# Shaping an antibody Fv against a pentapeptide repeat protein

The target, a pentapeptide repeat-containing protein from Hyphomicrobiales (possibly one domain of it): MAPFFLGNTFLPAFREANLEGADFSHCNVKTSDFSRANLALATFFGSAIDAAVFDGADLTGTIFEGASAFGYVFGKGELPPR

The starting antibody Fv, heavy and light chains: VH: QVQLQESGPGLVAPSQSLSITCTVSGFSLSSAYVNWVRQPPGKGLEWLGMIDPDGDTAYNSALKSRLSISKDNSKSQVFLKMNSLHTDDTARYYCARGHNNGLDYWGQGTTVTVSS VL: DIVLTQSPASLSASVGETVTITCRASGNLKKFVAWYQQKQGKSPQLLVYYASKLADGVPSRFSGSGSGTQYSLKINSLQPDDFGSYYCQHLGYLQTFGGGTKLEIK

The target site includes Ala69, Gly71 and Tyr72 in strands, and Lys30, Asp50, Asp55, Phe70 and Pro81 in loops. Numbering is sequential along each chain, and residues marked heavy or light belong to the binder. All structures and binding outcomes here are computed, not measured.

Each mutant is built on the best design so far, called the baseline, and compared with it.

## The aromatic patch and its rim

Q: Would heavy Y33L with light Y50M be worth keeping?

A: No, predicted binding declines sharply. In the baseline, heavy Tyr33 (CDR-H1) hydrogen-bonds to target Asp50 and rests against Phe70, while light Tyr50 (CDR-L2) meets target Tyr72. Both rings go at once and no reliable pose emerges, so neither edit can be singled out.

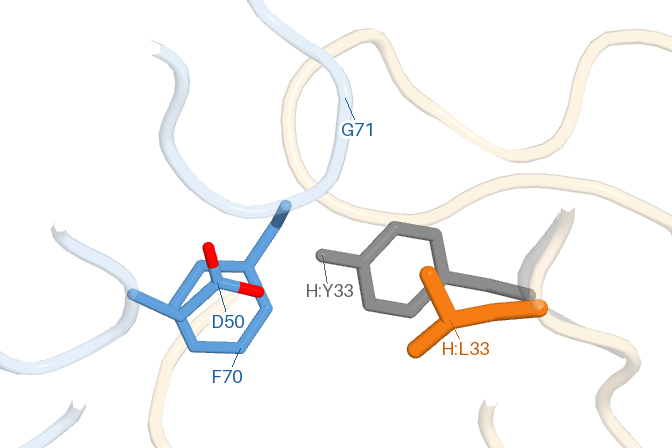
Heavy Y33L overlaid on the baseline pose near target Asp50 and Phe70, with the old side chain gray, the new orange and target residues blue. Only one of the repeated predictions is pictured each time, with dashes for its possible hydrogen bonds; the discussion ignores those that don't recur across predictions.

Q: Does heavy N100S with heavy N101D damage the interface?

A: Yes, binding is predicted to suffer badly. In CDR-H3, heavy Asn100 grazes target Phe70, Gly71 and Tyr72, and heavy Asn101 hydrogen-bonds to Phe70 backbone to backbone. The mutant has no dependable pose. A charge beside this nonpolar patch may be costly, though either edit could be responsible.

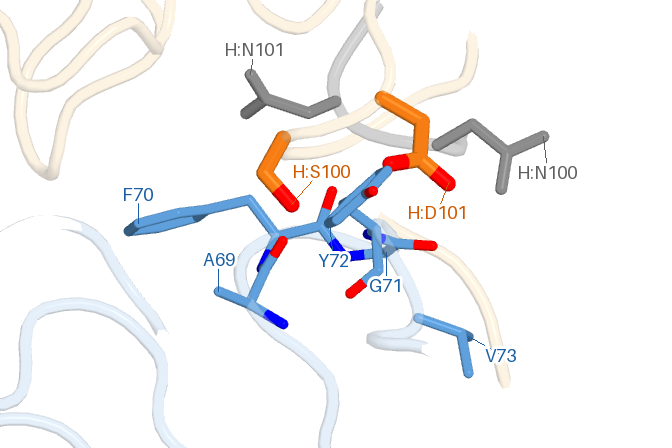
Heavy N100S and N101D overlaid on the baseline pose by target Phe70 and Tyr72.

Q: How does light K31I rank against the baseline?

A: Far below it in predicted binding. Light Lys31 (CDR-L1) lies against target Pro81. Isoleucine might seem a good partner for proline, yet the mutant cannot be placed with confidence, and the contacts do not explain why.

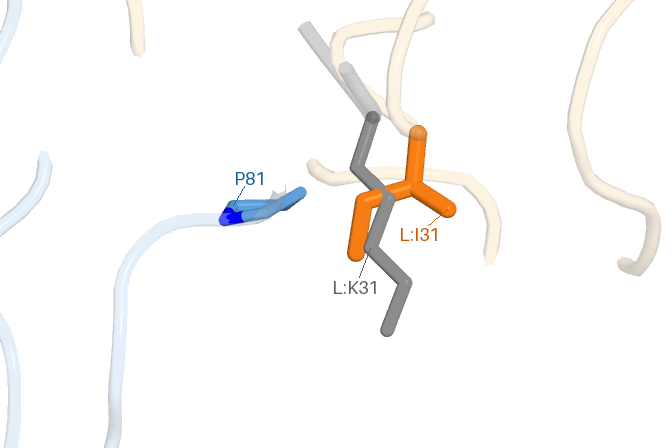
Light K31I overlaid on the baseline pose beside target Pro81.

Q: With heavy N100R and light G92L, does the binder become less sticky?

A: Yes, much less, according to the prediction. Heavy Asn100 and light Gly92 (CDR-L3) both only brush target Phe70. Larger side chains may crowd it, but there is no trustworthy pose to check.

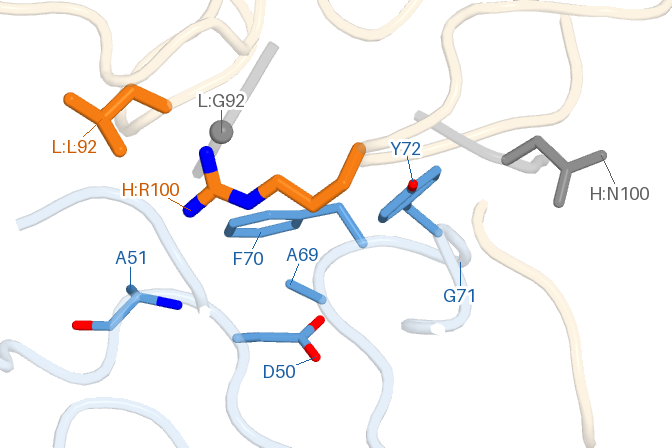
Heavy N100R and light G92L overlaid on the baseline pose around target Phe70.

Q: Would heavy N101M be worth adopting?

A: Yes, predicted binding improves. Methionine keeps the backbone hydrogen bond to target Phe70 and adds packing against Ala69 and Tyr72, probably because a flexible nonpolar chain suits that surface. Heavy Asn100 gains a backbone bond to Phe70. Light Lys30 replaces light Lys31 at target Pro81, and light Phe32 leaves Ala69. This mutant becomes the baseline.

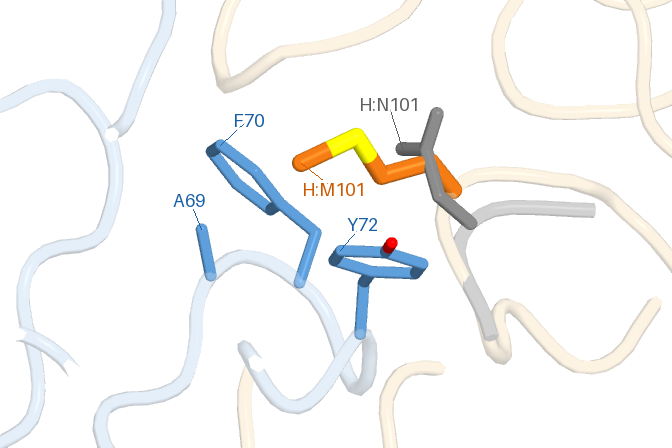
Heavy N101M with target Ala69, Phe70 and Tyr72.

## Around target Lys30

Q: Does heavy D52E harm the interface?

A: Yes, predicted binding suffers greatly. Glutamate retains this CDR-H2 position's salt bridge to target Lys30, but brings its negative charge near target Asp50. Heavy Asp56 loses its own bridge, and heavy Asn100 its backbone bond. The extra length probably causes repulsion and upsets the acidic cluster.

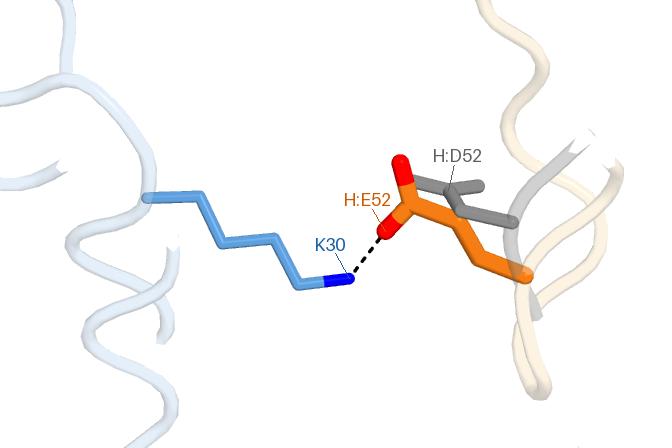
Heavy D52E beside target Lys30.

Q: Where does heavy D56S rank?

A: Far below the baseline, as modelled. Serine cannot replace the CDR-H2 aspartate's salt bridge to target Lys30 and makes no lasting contact. Light Tyr93 also slips off target Asp50 and Ala51. New packing at target Phe70 and Gly71 does not compensate, suggesting that the charge matters.

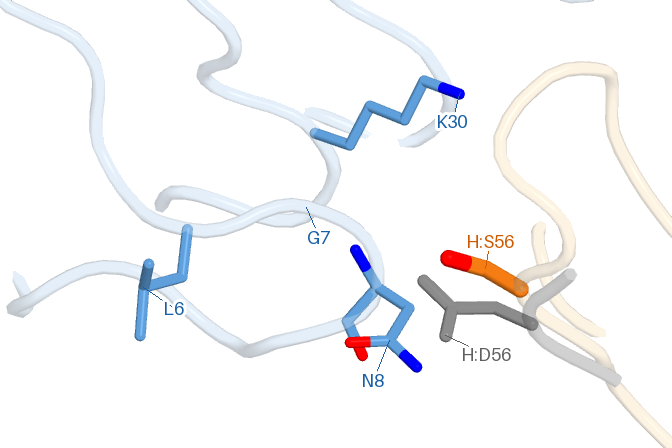
Heavy D56S near target Asn8 and Lys30.

## The faces of target Phe70

Q: Does heavy M101I make the binder less sticky?

A: Yes, far less in the prediction. The methionine's fit against target Ala69 and Tyr72 gives way to an uncertain pose. Isoleucine is also nonpolar, but it branches next to the backbone and may lack the reach or flexibility needed.

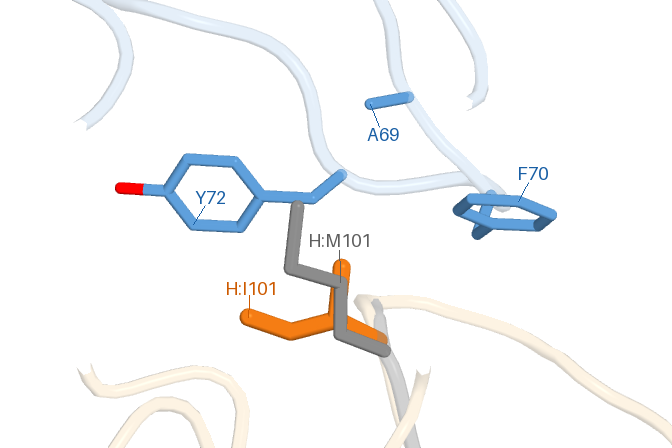
Heavy M101I overlaid on the baseline pose by target Ala69, Phe70 and Tyr72.

Q: Would light K30Y with light G92Y be worth keeping?

A: No, predicted binding falls steeply. Light Tyr30 still touches target Pro81 and hydrogen-bonds to the Arg82 backbone, but the salt bridge to Asp55 is gone. Light Tyr92 adds packing on target Ala69, Phe70 and Pro81, while heavy Asn100 loses its backbone bond. The added bulk apparently cannot repay these losses.

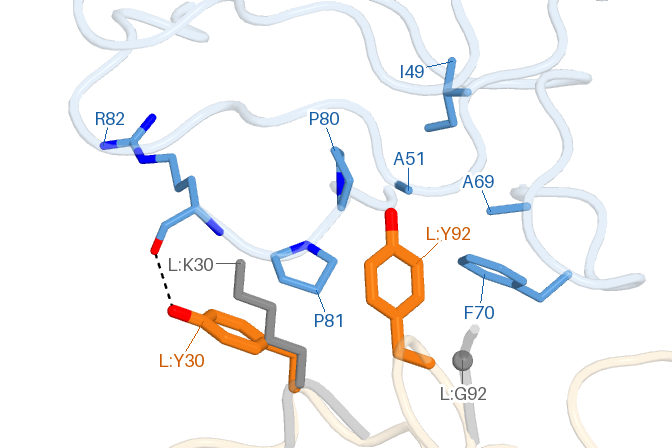
Light K30Y and G92Y near target Phe70, Pro81 and Arg82, with the baseline overlaid on the new pose.

Q: Does heavy Y33R damage the interface?

A: Yes, binding is expected to suffer severely. Arginine could in principle pair with target Asp50, as the tyrosine hydroxyl does, but no convincing pose results. Losing the ring against Phe70, or adding positive charge near target Lys30, may be the reason.

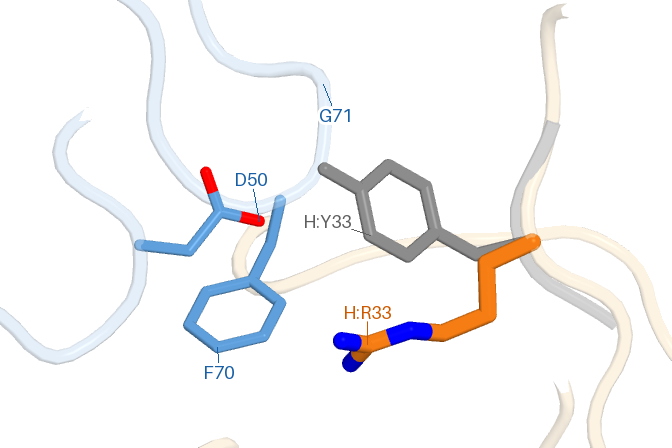
Heavy Y33R overlaid on the baseline pose by target Asp50 and Phe70.

Q: How does heavy H99E with light L91I rank?

A: Above the baseline in predicted binding. Light Ile91 (CDR-L3) reaches target Phe70, where leucine made no stable contact. Heavy Glu99 (CDR-H3), like the histidine, only skims Phe70 and Gly71, while heavy Asn100 gains a backbone bond to Gly71. A snugger fit is plausible, though the credit cannot be divided. Both edits enter the baseline.

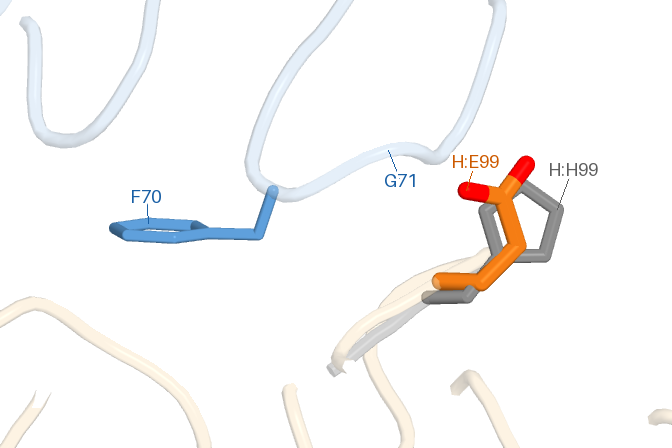
Heavy H99E beside target Phe70 and Gly71.

## Target Tyr72 and Phe70 with their partners

Q: With light Y50W and light I91W, is the binder less sticky?

A: Yes, predicted binding is much weaker. The tryptophans keep the respective contacts with target Tyr72 and Phe70. However, heavy Met101 and light Tyr49 lose Tyr72, and heavy Asn100 loses its bond to Gly71. The large rings seem to displace their neighbours.

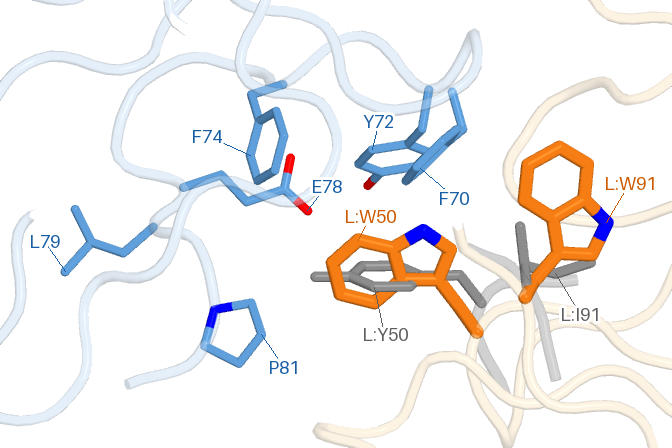
Light Y50W and I91W with target Phe70 and Tyr72.

Q: Would heavy D54T with light Y50Q be worth adopting?

A: No, predicted binding declines. Threonine gives up the CDR-H2 aspartate's hydrogen bond to target Asn28 and salt bridge to Lys30, and the heavy Asp56 bridge goes too. Glutamine still meets target Tyr72, but light Tyr49 and Lys53 no longer do. Either weakened patch could account for the result.

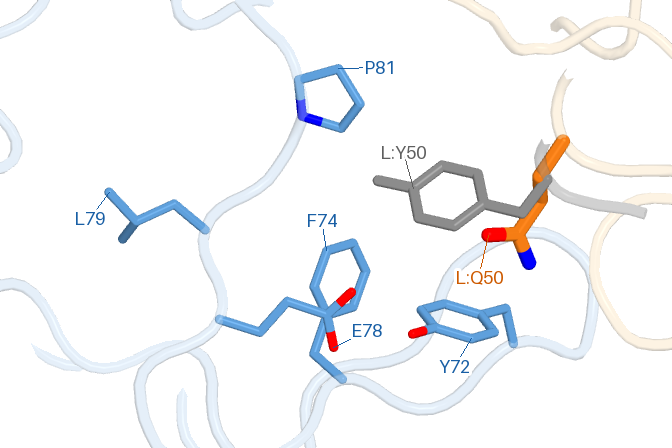
Light Y50Q near target Tyr72 and Phe74.

Q: Does heavy Y33F with light I91V harm the interface?

A: Yes, binding is predicted to suffer. Phenylalanine stays against target Phe70 but has no hydroxyl for Asp50, and the shorter valine hardly reaches Phe70. Both trims may contribute, despite a new contact between heavy Met50 and Phe70.

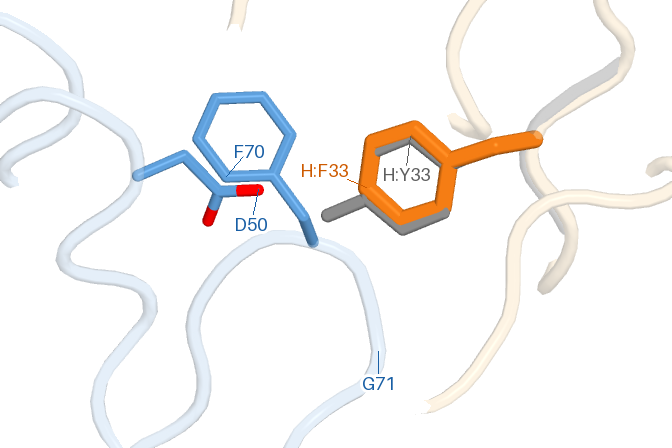
Heavy Y33F beside target Asp50 and Phe70.

## From the rim to the centre

Q: Where does light F32Y rank?

A: About level with the baseline in predicted binding. Either ring at this CDR-L1 position rests against target Pro81, and the hydroxyl adds no contact. The baseline keeps phenylalanine.

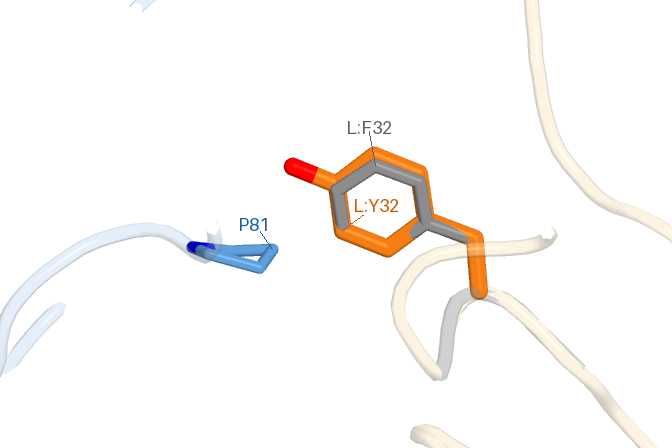
Light F32Y against target Pro81.

Q: With heavy G98L and light K31Q, does the binder become less sticky?

A: No, it is predicted to become stickier. Leucine in CDR-H3 meets target Phe70, which glycine did not, perhaps filling a gap. Heavy Met50 also reaches Phe70, and heavy Tyr33 gains packing on target Asp50. Light position 31 has no persistent contact before or after. Neither edit is tested alone, and both join the baseline.

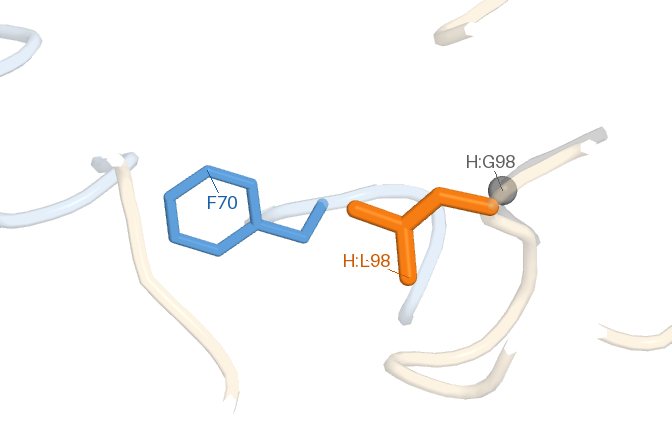
Heavy G98L against target Phe70.

Q: Would heavy D56S with light Y49R be worth keeping?

A: No, predicted binding drops. Serine again forfeits the salt bridge to target Lys30, and the heavy Asp54 bridge disappears too. Arginine only grazes target Tyr72, where the framework tyrosine packed, although light Lys53 gains a hydrogen bond to it. D56S fared poorly alone earlier, so it probably contributes.

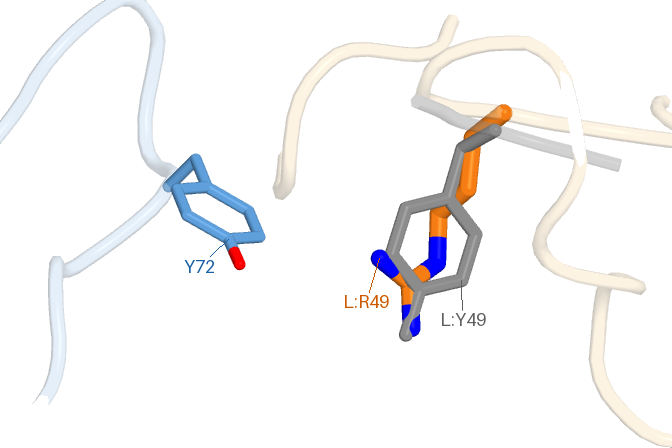
Light Y49R beside target Tyr72.

Q: Does light Y93L damage the interface?

A: No, predicted binding roughly holds. The CDR-L3 tyrosine spans target Thr31, Asp50, Ala51 and Phe70, whereas leucine keeps only Ala51. New contacts, from heavy Tyr33 to the Phe70 backbone and from light Lys30 to target Arg82, may offset this and smaller losses elsewhere. The baseline keeps tyrosine.

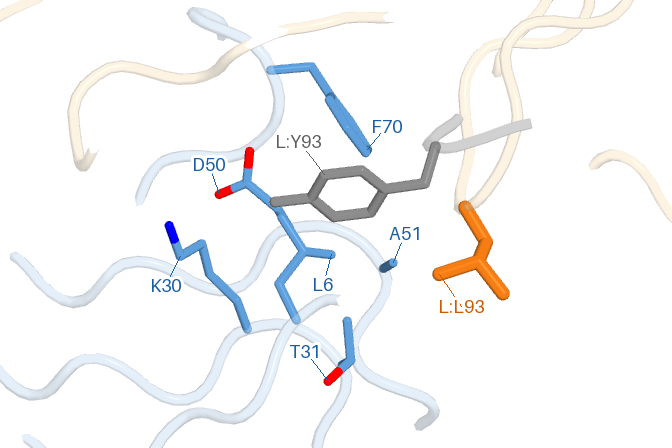
Light Y93L near target Thr31, Asp50, Ala51 and Phe70.

## The whole interface

The best design carries heavy G98L, H99E and N101M with light K31Q and L91I. It is predicted to bind far better than the starting Fv, in a confidently modelled pose.

Its sequence: VH: QVQLQESGPGLVAPSQSLSITCTVSGFSLSSAYVNWVRQPPGKGLEWLGMIDPDGDTAYNSALKSRLSISKDNSKSQVFLKMNSLHTDDTARYYCARLENMGLDYWGQGTTVTVSS VL: DIVLTQSPASLSASVGETVTITCRASGNLKQFVAWYQQKQGKSPQLLVYYASKLADGVPSRFSGSGSGTQYSLKINSLQPDDFGSYYCQHIGYLQTFGGGTKLEIK

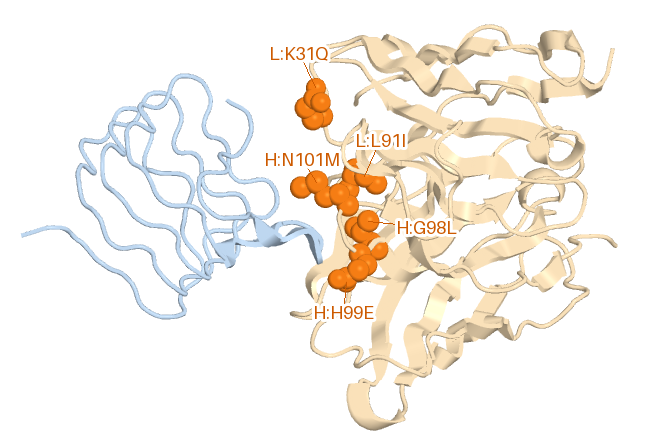
The final complex, with the target pale blue, the binder pale orange and side chains changed from the start as orange spheres.

The predictions favor a close nonpolar fit around target Phe70 and Tyr72. The clearest single gain comes from a flexible methionine at heavy 101. Leucine at heavy 98 and isoleucine at light 91 also meet Phe70, though each arrived with a second edit. Heavy Asn100 and Met101 anchor CDR-H3 through backbone hydrogen bonds.

They also favor keeping short acidic side chains at heavy 52, 54 and 56 for target Lys30, and tyrosine at heavy 33 for Asp50 and Phe70. Light Tyr49 and Tyr50 suit target Tyr72, and light Lys30 suits Asp55, although these were only changed in pairs of edits. Light 32 tolerates tyrosine and light 93 leucine.

The predictions argue against lengthening heavy Asp52, neutralizing heavy Asp56, or placing arginine at heavy 33 or isoleucine at heavy 101 or light 31. Mutants with large side chains at light 92, or tryptophans at light 50 and 91, also fare poorly. Added bulk appears to help when the existing salt bridges and backbone bonds survive it.